Researcher: The target is a cytidine deaminase from Acidobacteriota. Which site does the binder cover?

Modeller: Mainly a helix near the N-terminus and a neighbouring strand. All structures and outcomes here are computed, and none is confirmed by experiment.

Researcher: The target sequence is: MSIKERTLVKAAWLARDRAHAPYSGFKVGAVIENDKGQMFTGCNVENANYTCGLCAERTAIVKAVSEGALKPGTLRKVVIAAKAERPAGPCGSCRQVIEEFAAEDTLIVLSNEPGKVAMSMPHRELLPHAFNGRDLADAPK

The starting design, an 81-residue minibinder, is: NHHRSPADEARDQALIDKLLDLFFAGLRAVLQAGGDKADLRQFLADFRRKYAPDFGSLSPENRADLIQTLRPAIADAARNQ

Computed backbone of the complex, before any changes:
């Protein structure tokens, strides 16, 4: 594990501290890295109406976009930190959010224990048939 | 320095793990105390000063790489203030 990956994992676990998860108790932290080496952390934010909840990786992504630091093709890495016996990947809608900004070589890193990587995989392995904005560029409008 | 021994590299990596643990414990403490952007920048400067011998024992490449990863972590924490 590179020095950068170890740093991102620790940042994701720190971000988890701020999770709002009163309904499930399942706290998740995330960090994303863009193509300039900037990092943006996020945590999950639950809602009594579950359709209003936000996963940790989505909160990190929307923060980075809102600050002008992320556009399609510039997402390099997503680290997701949650305490679990088995590594938990992003849900289907969050996989689609990741795909919107993913580059060819975007890596997804799952950490289920502080300071450890349980899994690392290319983003395409999460949603191998994902539809994204680059696919739409060639479609009739 | 592409001839460094595996033992030299293992020692660097163990030291980097120690420094990262200490850094993030300190960062958590500054954030819990309500530290602002100036406090966070001062924290990085103080951390590098306090552990200067440890930083100095790393290879120049590993030292530069470590410092380059700590700066974005501070920048992210500062945005959250």
């Amino acid at each position: 594990m590179s020095i950068k990956e170890r740093t991102l994992v620790k940042a994701a676990w720190l971000a988890r501290d701020r999770a709002h998860a009163p309904y499930s108790g399942f706290k998740v932290g995330a960090v994303i890295e863009n193509d300039k080496g900037q990092m943006f952390t996020g945590c999950n934010v639950e809602n009594a109406n579950y359709t209003c909840g936000l996963c940790a990786e989505r909160t990190a992504i929307v923060k980075a976009v809102s600050e002008g630091a992320l556009k399609p093709g510039t997402l390099r890495k997503v680290v997701i930190a949650a305490k679990a016996e088995r590594p938990a990947g992003p849900c289907g809608s969050c996989r689609q959010v990741i795909e919107e900004f993913a580059a060819e070589d975007t890596l997804i890193v799952l950490s289920n224990e502080p300071g450890k990587v349980a899994m690392s995989m290319p983003h395409r392995e999460l949603l191998p048939h994902a539809f994204n904005g680059r696919d739409l560029a060639d479609a009739p409008k | 320095n592409h001839h460094r021994s595996p033992a030299d590299e293992a020692r660097d990596q163990a030291l980097i793990d120690k420094l990262l643990d200490l850094f993030f414990a300190g960062l958590r403490a500054v954030l819990q105390a309500g530290g602002d952007k100036a406090d966070l920048r001062q924290f990085l400067a103080d951390f590098r000063r306090k552990y200067a011998p440890d930083f100095g024992s790393l290879s120049p490449e590993n030292r530069a790489d470590l410092i380059q990863t700590l700066r974005p972590a501070i920048a992210d924490a500062a945005r959250n203030q």

Each step makes a replacement in the parent, the best binder so far. Is predicted binding diminished in the P72W variant?

Modeller: No, it is about the same. Pro72, in binder helix 3, rests on target Met39. Tryptophan also reaches Lys4, Gly37 and Gln38, but binder Ala73 loses Met39. The broader contact brings no net benefit.

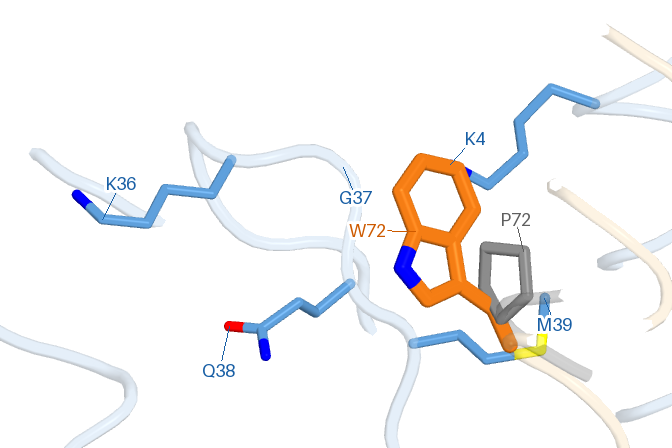
P72W near target Lys4 and Lys36 to Met39, with the old side chain gray, the new one orange and target residues blue. Each close-up shows one of several predicted models, with close polar atoms joined by dashes; only those that persist from model to model count as bonds in the text.

Researcher: Is binding gained or reduced with N62D?

Modeller: Reduced, in the prediction. Asn62 in helix 3 grazes target Ile3. Aspartate sits against it, and binder Asn80 gains a hydrogen bond to target Thr41. Placing a charge beside a hydrophobic side chain may be the cost.

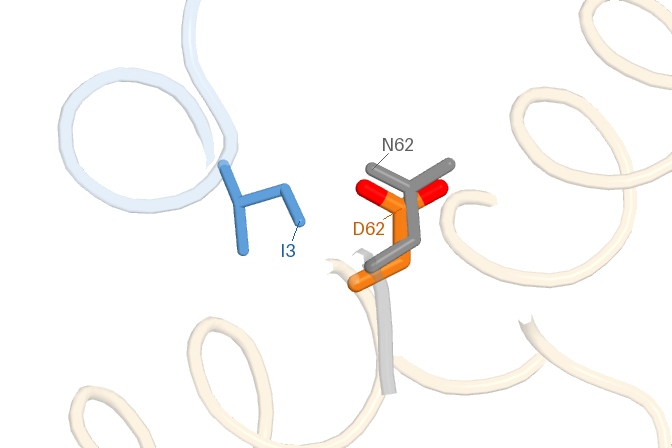
N62D beside target Ile3.

Researcher: Is this binder improved by Q13E?

Modeller: It appears not; the prediction hardly changes. In binder helix 1, Gln13's hydrogen bond to target Arg6 becomes a salt bridge, and either seems adequate.

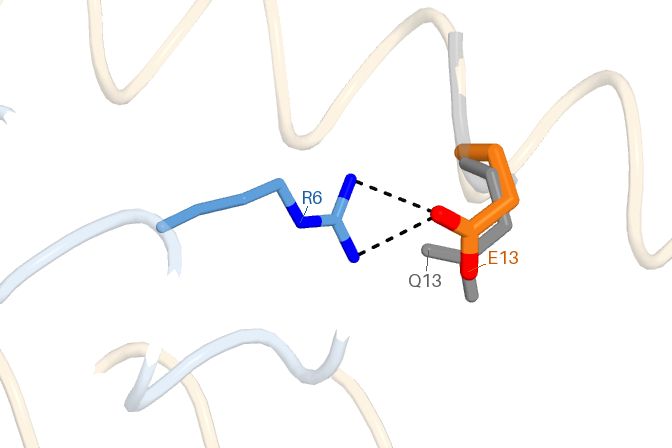
Q13E beside target Arg6.

Researcher: Would you expect I16L to help this binder engage the target?

Modeller: No, it should hinder engagement. Both isomers lie against target Ile3 from helix 1, so the contacts leave the loss unexplained. Isoleucine's branching may fit better.

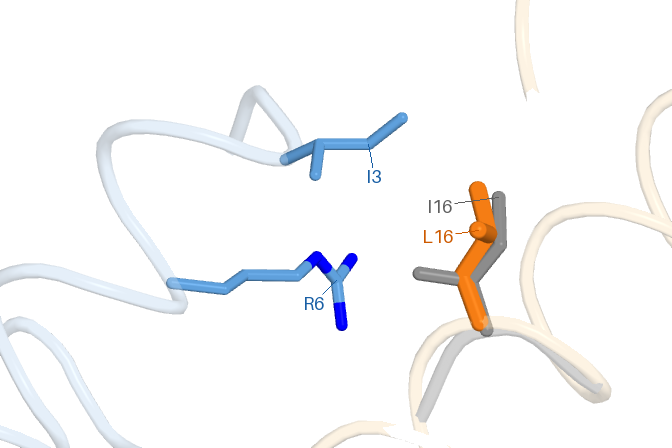
I16L with target Ile3 and Arg6.

Researcher: Does D17Q weaken the interaction?

Modeller: Yes, the modelled interaction weakens. The binder's Asp17, in helix 1, forms a salt bridge with target Arg6. Neutral glutamine only brushes Arg6 and Lys10, suggesting that the charge pair matters.

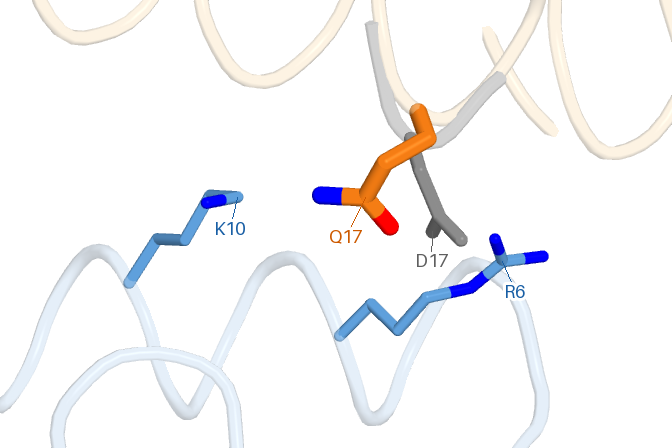
D17Q with target Arg6 and Lys10.

Researcher: Would the R28K variant bind less well than the parent?

Modeller: No, it should bind about as well. Like Arg28 in helix 1, lysine lays its long chain on target Leu14 and pairs its positive tip with the target's Asp17.

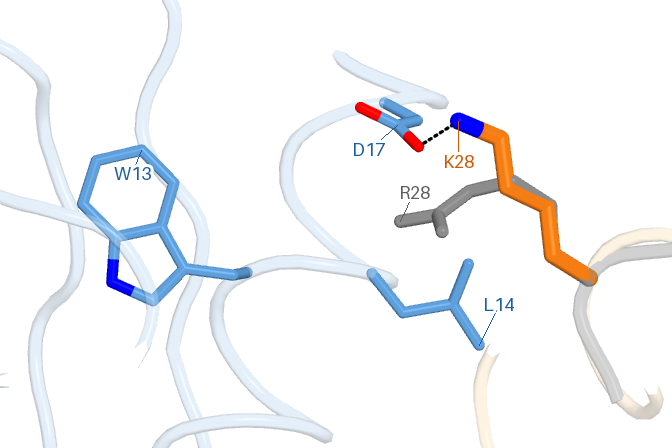
R28K with target Trp13, Leu14 and Asp17.

Researcher: Is binding diminished in the F24V variant?

Modeller: Yes, predicted binding falls sharply. Phe24 in helix 1 nestles among target Thr7, Lys10, Ala11 and Leu14. Valine yields no reliable bound structure, so its contacts are unknown, but it is probably too small to fill that space.

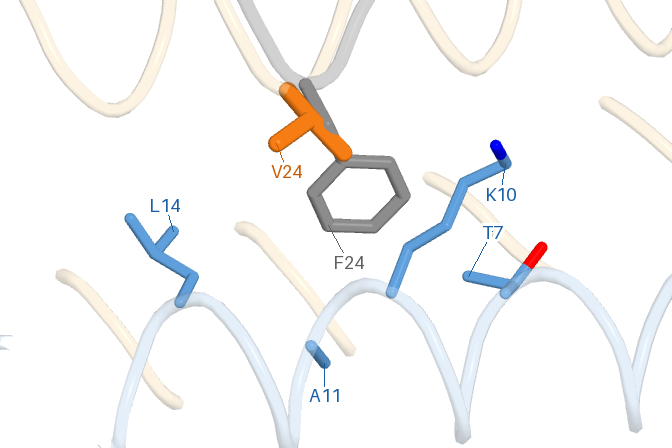
F24V with target Thr7, Lys10, Ala11 and Leu14.

Researcher: Is binding gained or reduced with D76W?

Modeller: Reduced, by the prediction. Asp76 in helix 3 contacts target Met39, Phe40 and Thr41, hydrogen-bonds to Thr41's backbone and side chain, and forms a salt bridge with Lys63. Tryptophan reaches Leu14 and keeps Met39 and the Thr41 side-chain bond, but gives up the rest.

Elsewhere, binder Asp65 gains target Ile3, while Thr69 loses its bond to target Thr7, and Pro72 and Ala73 leave target Met39. The bulky ring probably shifts the helix as well as breaking up the polar network.

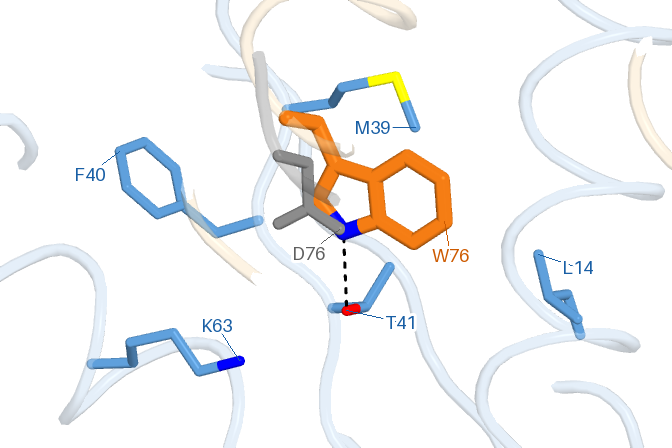
D76W with target Leu14, Met39, Phe40, Thr41 and Lys63.

Researcher: Is this binder improved by R28I?

Modeller: It appears not; predicted binding worsens greatly. Isoleucine retains the contact with target Leu14 but cannot pair with target Asp17. Since lysine is tolerated, a long, positive side chain seems to be what counts.

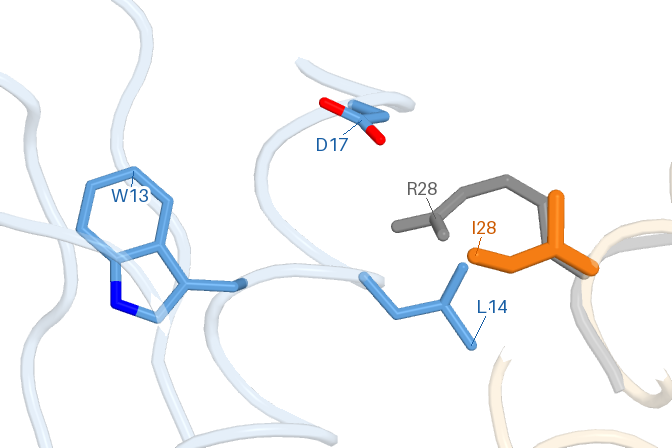
R28I with target Trp13, Leu14 and Asp17.

Researcher: Would you expect D21Q to help engagement?

Modeller: No, modelled engagement seems unaffected. Asp21 in helix 1 has a salt bridge to target Lys10, which glutamine merely skims. Binder Asn80 gains a hydrogen bond to target Thr41, so the bridge may be either dispensable or compensated.

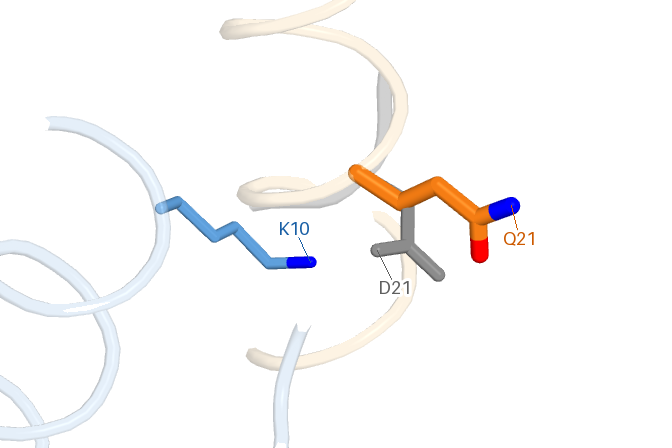
D21Q beside target Lys10.

Researcher: Does T69N weaken the interaction?

Modeller: No, the predicted interaction tightens, making this the new parent. Thr69 in helix 3 sits against target Ile3, Lys4 and Thr7, hydrogen-bonding to Thr7. Asparagine keeps those neighbours but bonds to Lys4 instead, and binder Asp65 comes to rest on Ile3. The amide may seat this helix better.

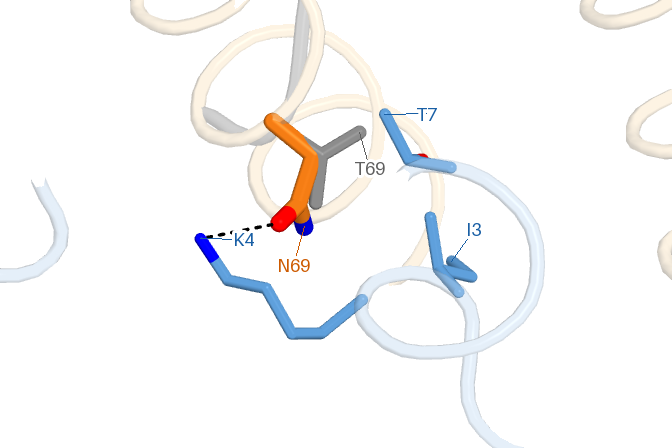
T69N with target Ile3, Lys4 and Thr7.

Researcher: With Asn69 in place, would the Q13E variant bind less well than the parent?

Modeller: No, about as well, according to the prediction. Again a salt bridge replaces the hydrogen bond to target Arg6 without benefit, so Gln13 stays.

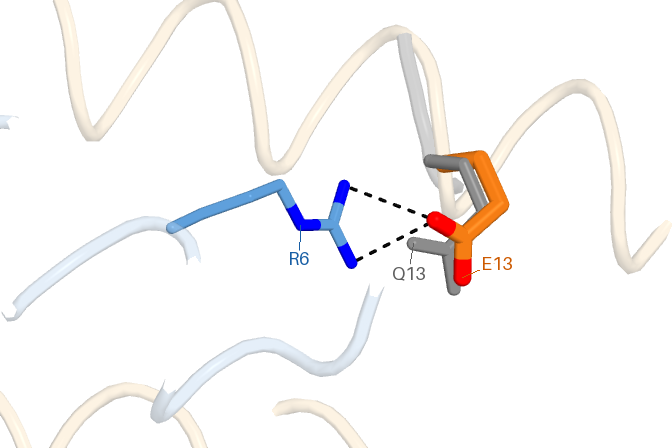
Q13E beside target Arg6.

Researcher: Is binding diminished in the N69L variant?

Modeller: Yes, the computed loss is large. Leucine still touches target Ile3, Lys4 and Thr7, but the hydrogen bond disappears. Binder Asp65 leaves Ile3, while binder Asp17 adds packing against target Arg6. Threonine and asparagine both make a hydrogen bond here, so this position probably needs a polar group.

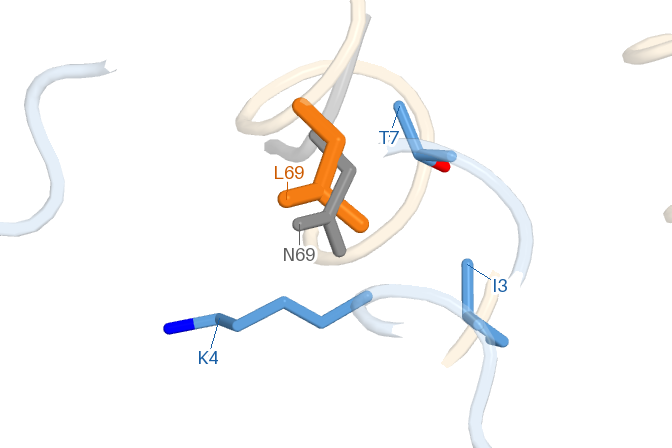
N69L with target Ile3, Lys4 and Thr7.

Researcher: Is binding gained or reduced with P72Y?

Modeller: Gained, in the prediction, and Tyr72 joins Asn69 in the parent. Proline offers only contact with target Met39. Tyrosine spreads across Gly37, Gln38 and Met39 and hydrogen-bonds to the backbone of Lys36, although binder Ala73 loses Met39. Tryptophan covers similar ground in the earlier parent without helping, so the polar contact may be the difference.

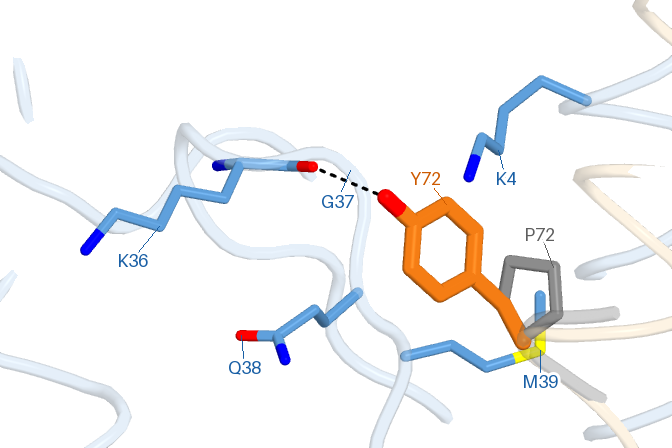
P72Y with target Lys4 and Lys36 to Met39.

Researcher: Is this binder improved by L66Y?

Modeller: It appears not; modelled binding worsens. Leu66 in helix 3 and its replacement both lie against target Ile3, and binder Asp17 adds packing against target Arg6. The contacts reveal no cause, though a larger, polar ring may fit poorly here.

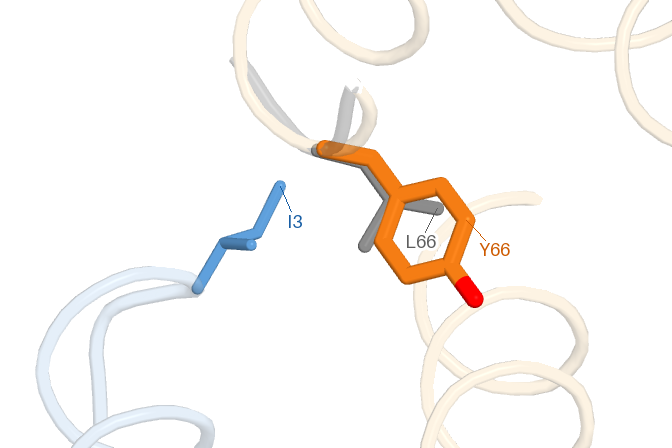
L66Y beside target Ile3.

Researcher: Would you expect Y72N to help engagement?

Modeller: No, predicted engagement seems unaffected. Asparagine covers less of the target but keeps Met39 and hydrogen-bonds to the backbone of Gly37 in place of Lys36. Binder Ala73 regains Met39. An aromatic ring therefore looks unnecessary.

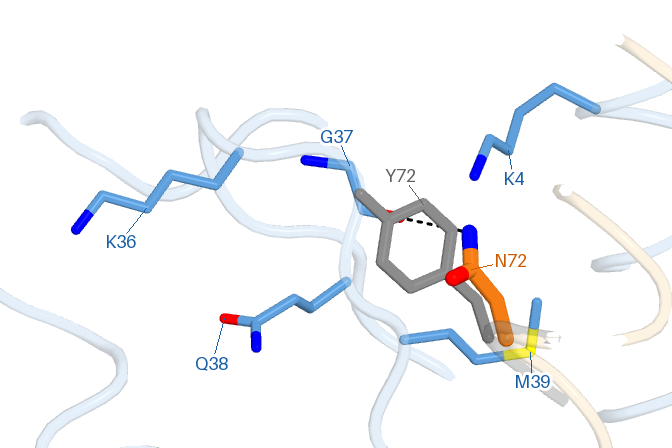
Y72N with target Lys4 and Lys36 to Met39.

Researcher: Does Y72D weaken the interaction?

Modeller: No, the computed interaction is essentially unaffected. Aspartate keeps target Met39 and trades tyrosine's other contacts for a salt bridge with Lys4. Tyrosine, asparagine and aspartate each find a different polar partner, which may explain their similar showing. The parent retains Tyr72.

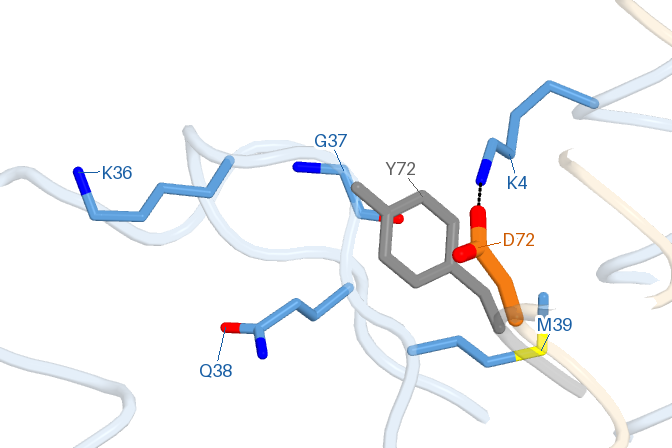
Y72D with target Lys4 and Lys36 to Met39.

Researcher: Would the D76E variant bind less well than the parent?

Modeller: No, it should bind about as well. Glutamate preserves the packing on the target strand, the hydrogen bonds to Thr41 and the bridge to Lys63, while binder Asn80 adds a bond to Thr41. The carboxylate seems to matter more than its exact reach.

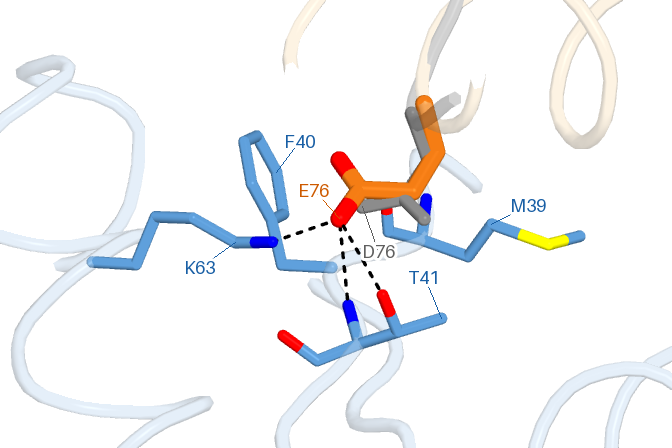
D76E with target Met39, Phe40, Thr41 and Lys63.

Researcher: Is binding diminished in the H2N variant?

Modeller: No, predicted binding is undiminished, and no better. Position 2 lies in a binder loop, where neither side chain makes lasting contact with the target.

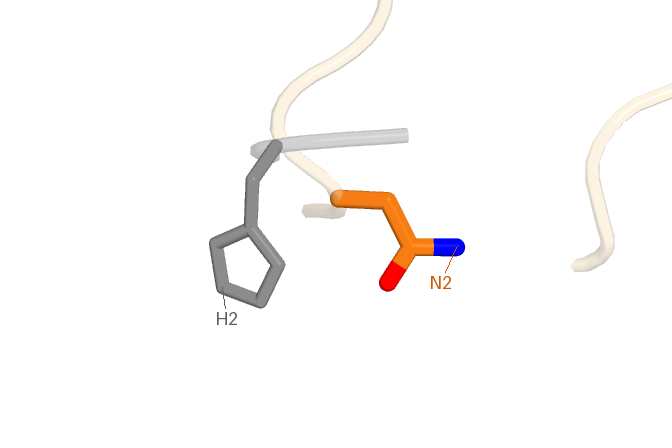
H2N, with the old binder laid onto the new pose and no target residue near enough to draw.

Researcher: Which design is best overall?

Modeller: The one carrying T69N and P72Y. It is predicted to bind far better than the start, with a confidently modelled interface.

Its sequence is: NHHRSPADEARDQALIDKLLDLFFAGLRAVLQAGGDKADLRQFLADFRRKYAPDFGSLSPENRADLIQNLRYAIADAARNQ

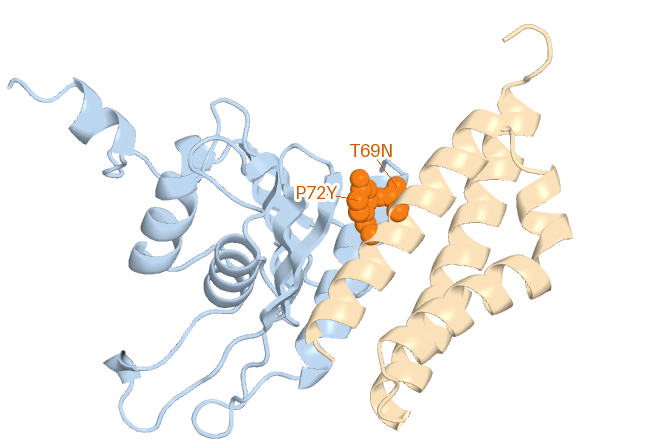
The final complex, with the target pale blue, the binder pale orange and the side chains changed by T69N and P72Y as orange spheres.

Researcher: What does this target want from a binder?

Modeller: In binder helix 1, the predictions favor a large hydrophobic side chain, Phe24, among target Thr7, Lys10, Ala11 and Leu14. They favor complementary charges around it: binder Asp17 against target Arg6, and arginine or lysine at 28 against target Asp17. Positions 13 and 21 accept either glutamine or the acid tried.

In helix 3, they favor polar partners: Asn69 for target Lys4, tyrosine, asparagine or aspartate at 72 beside target Met39, and an acid at 76 for target Thr41 and Lys63. Around target Ile3, they prefer the binder's original Ile16, Leu66 and neutral Asn62.

Above all, they argue against shrinking Phe24 or making position 28 or 69 purely hydrophobic. They also disfavor neutralizing binder Asp17 or putting a bulky ring at 66 or 76.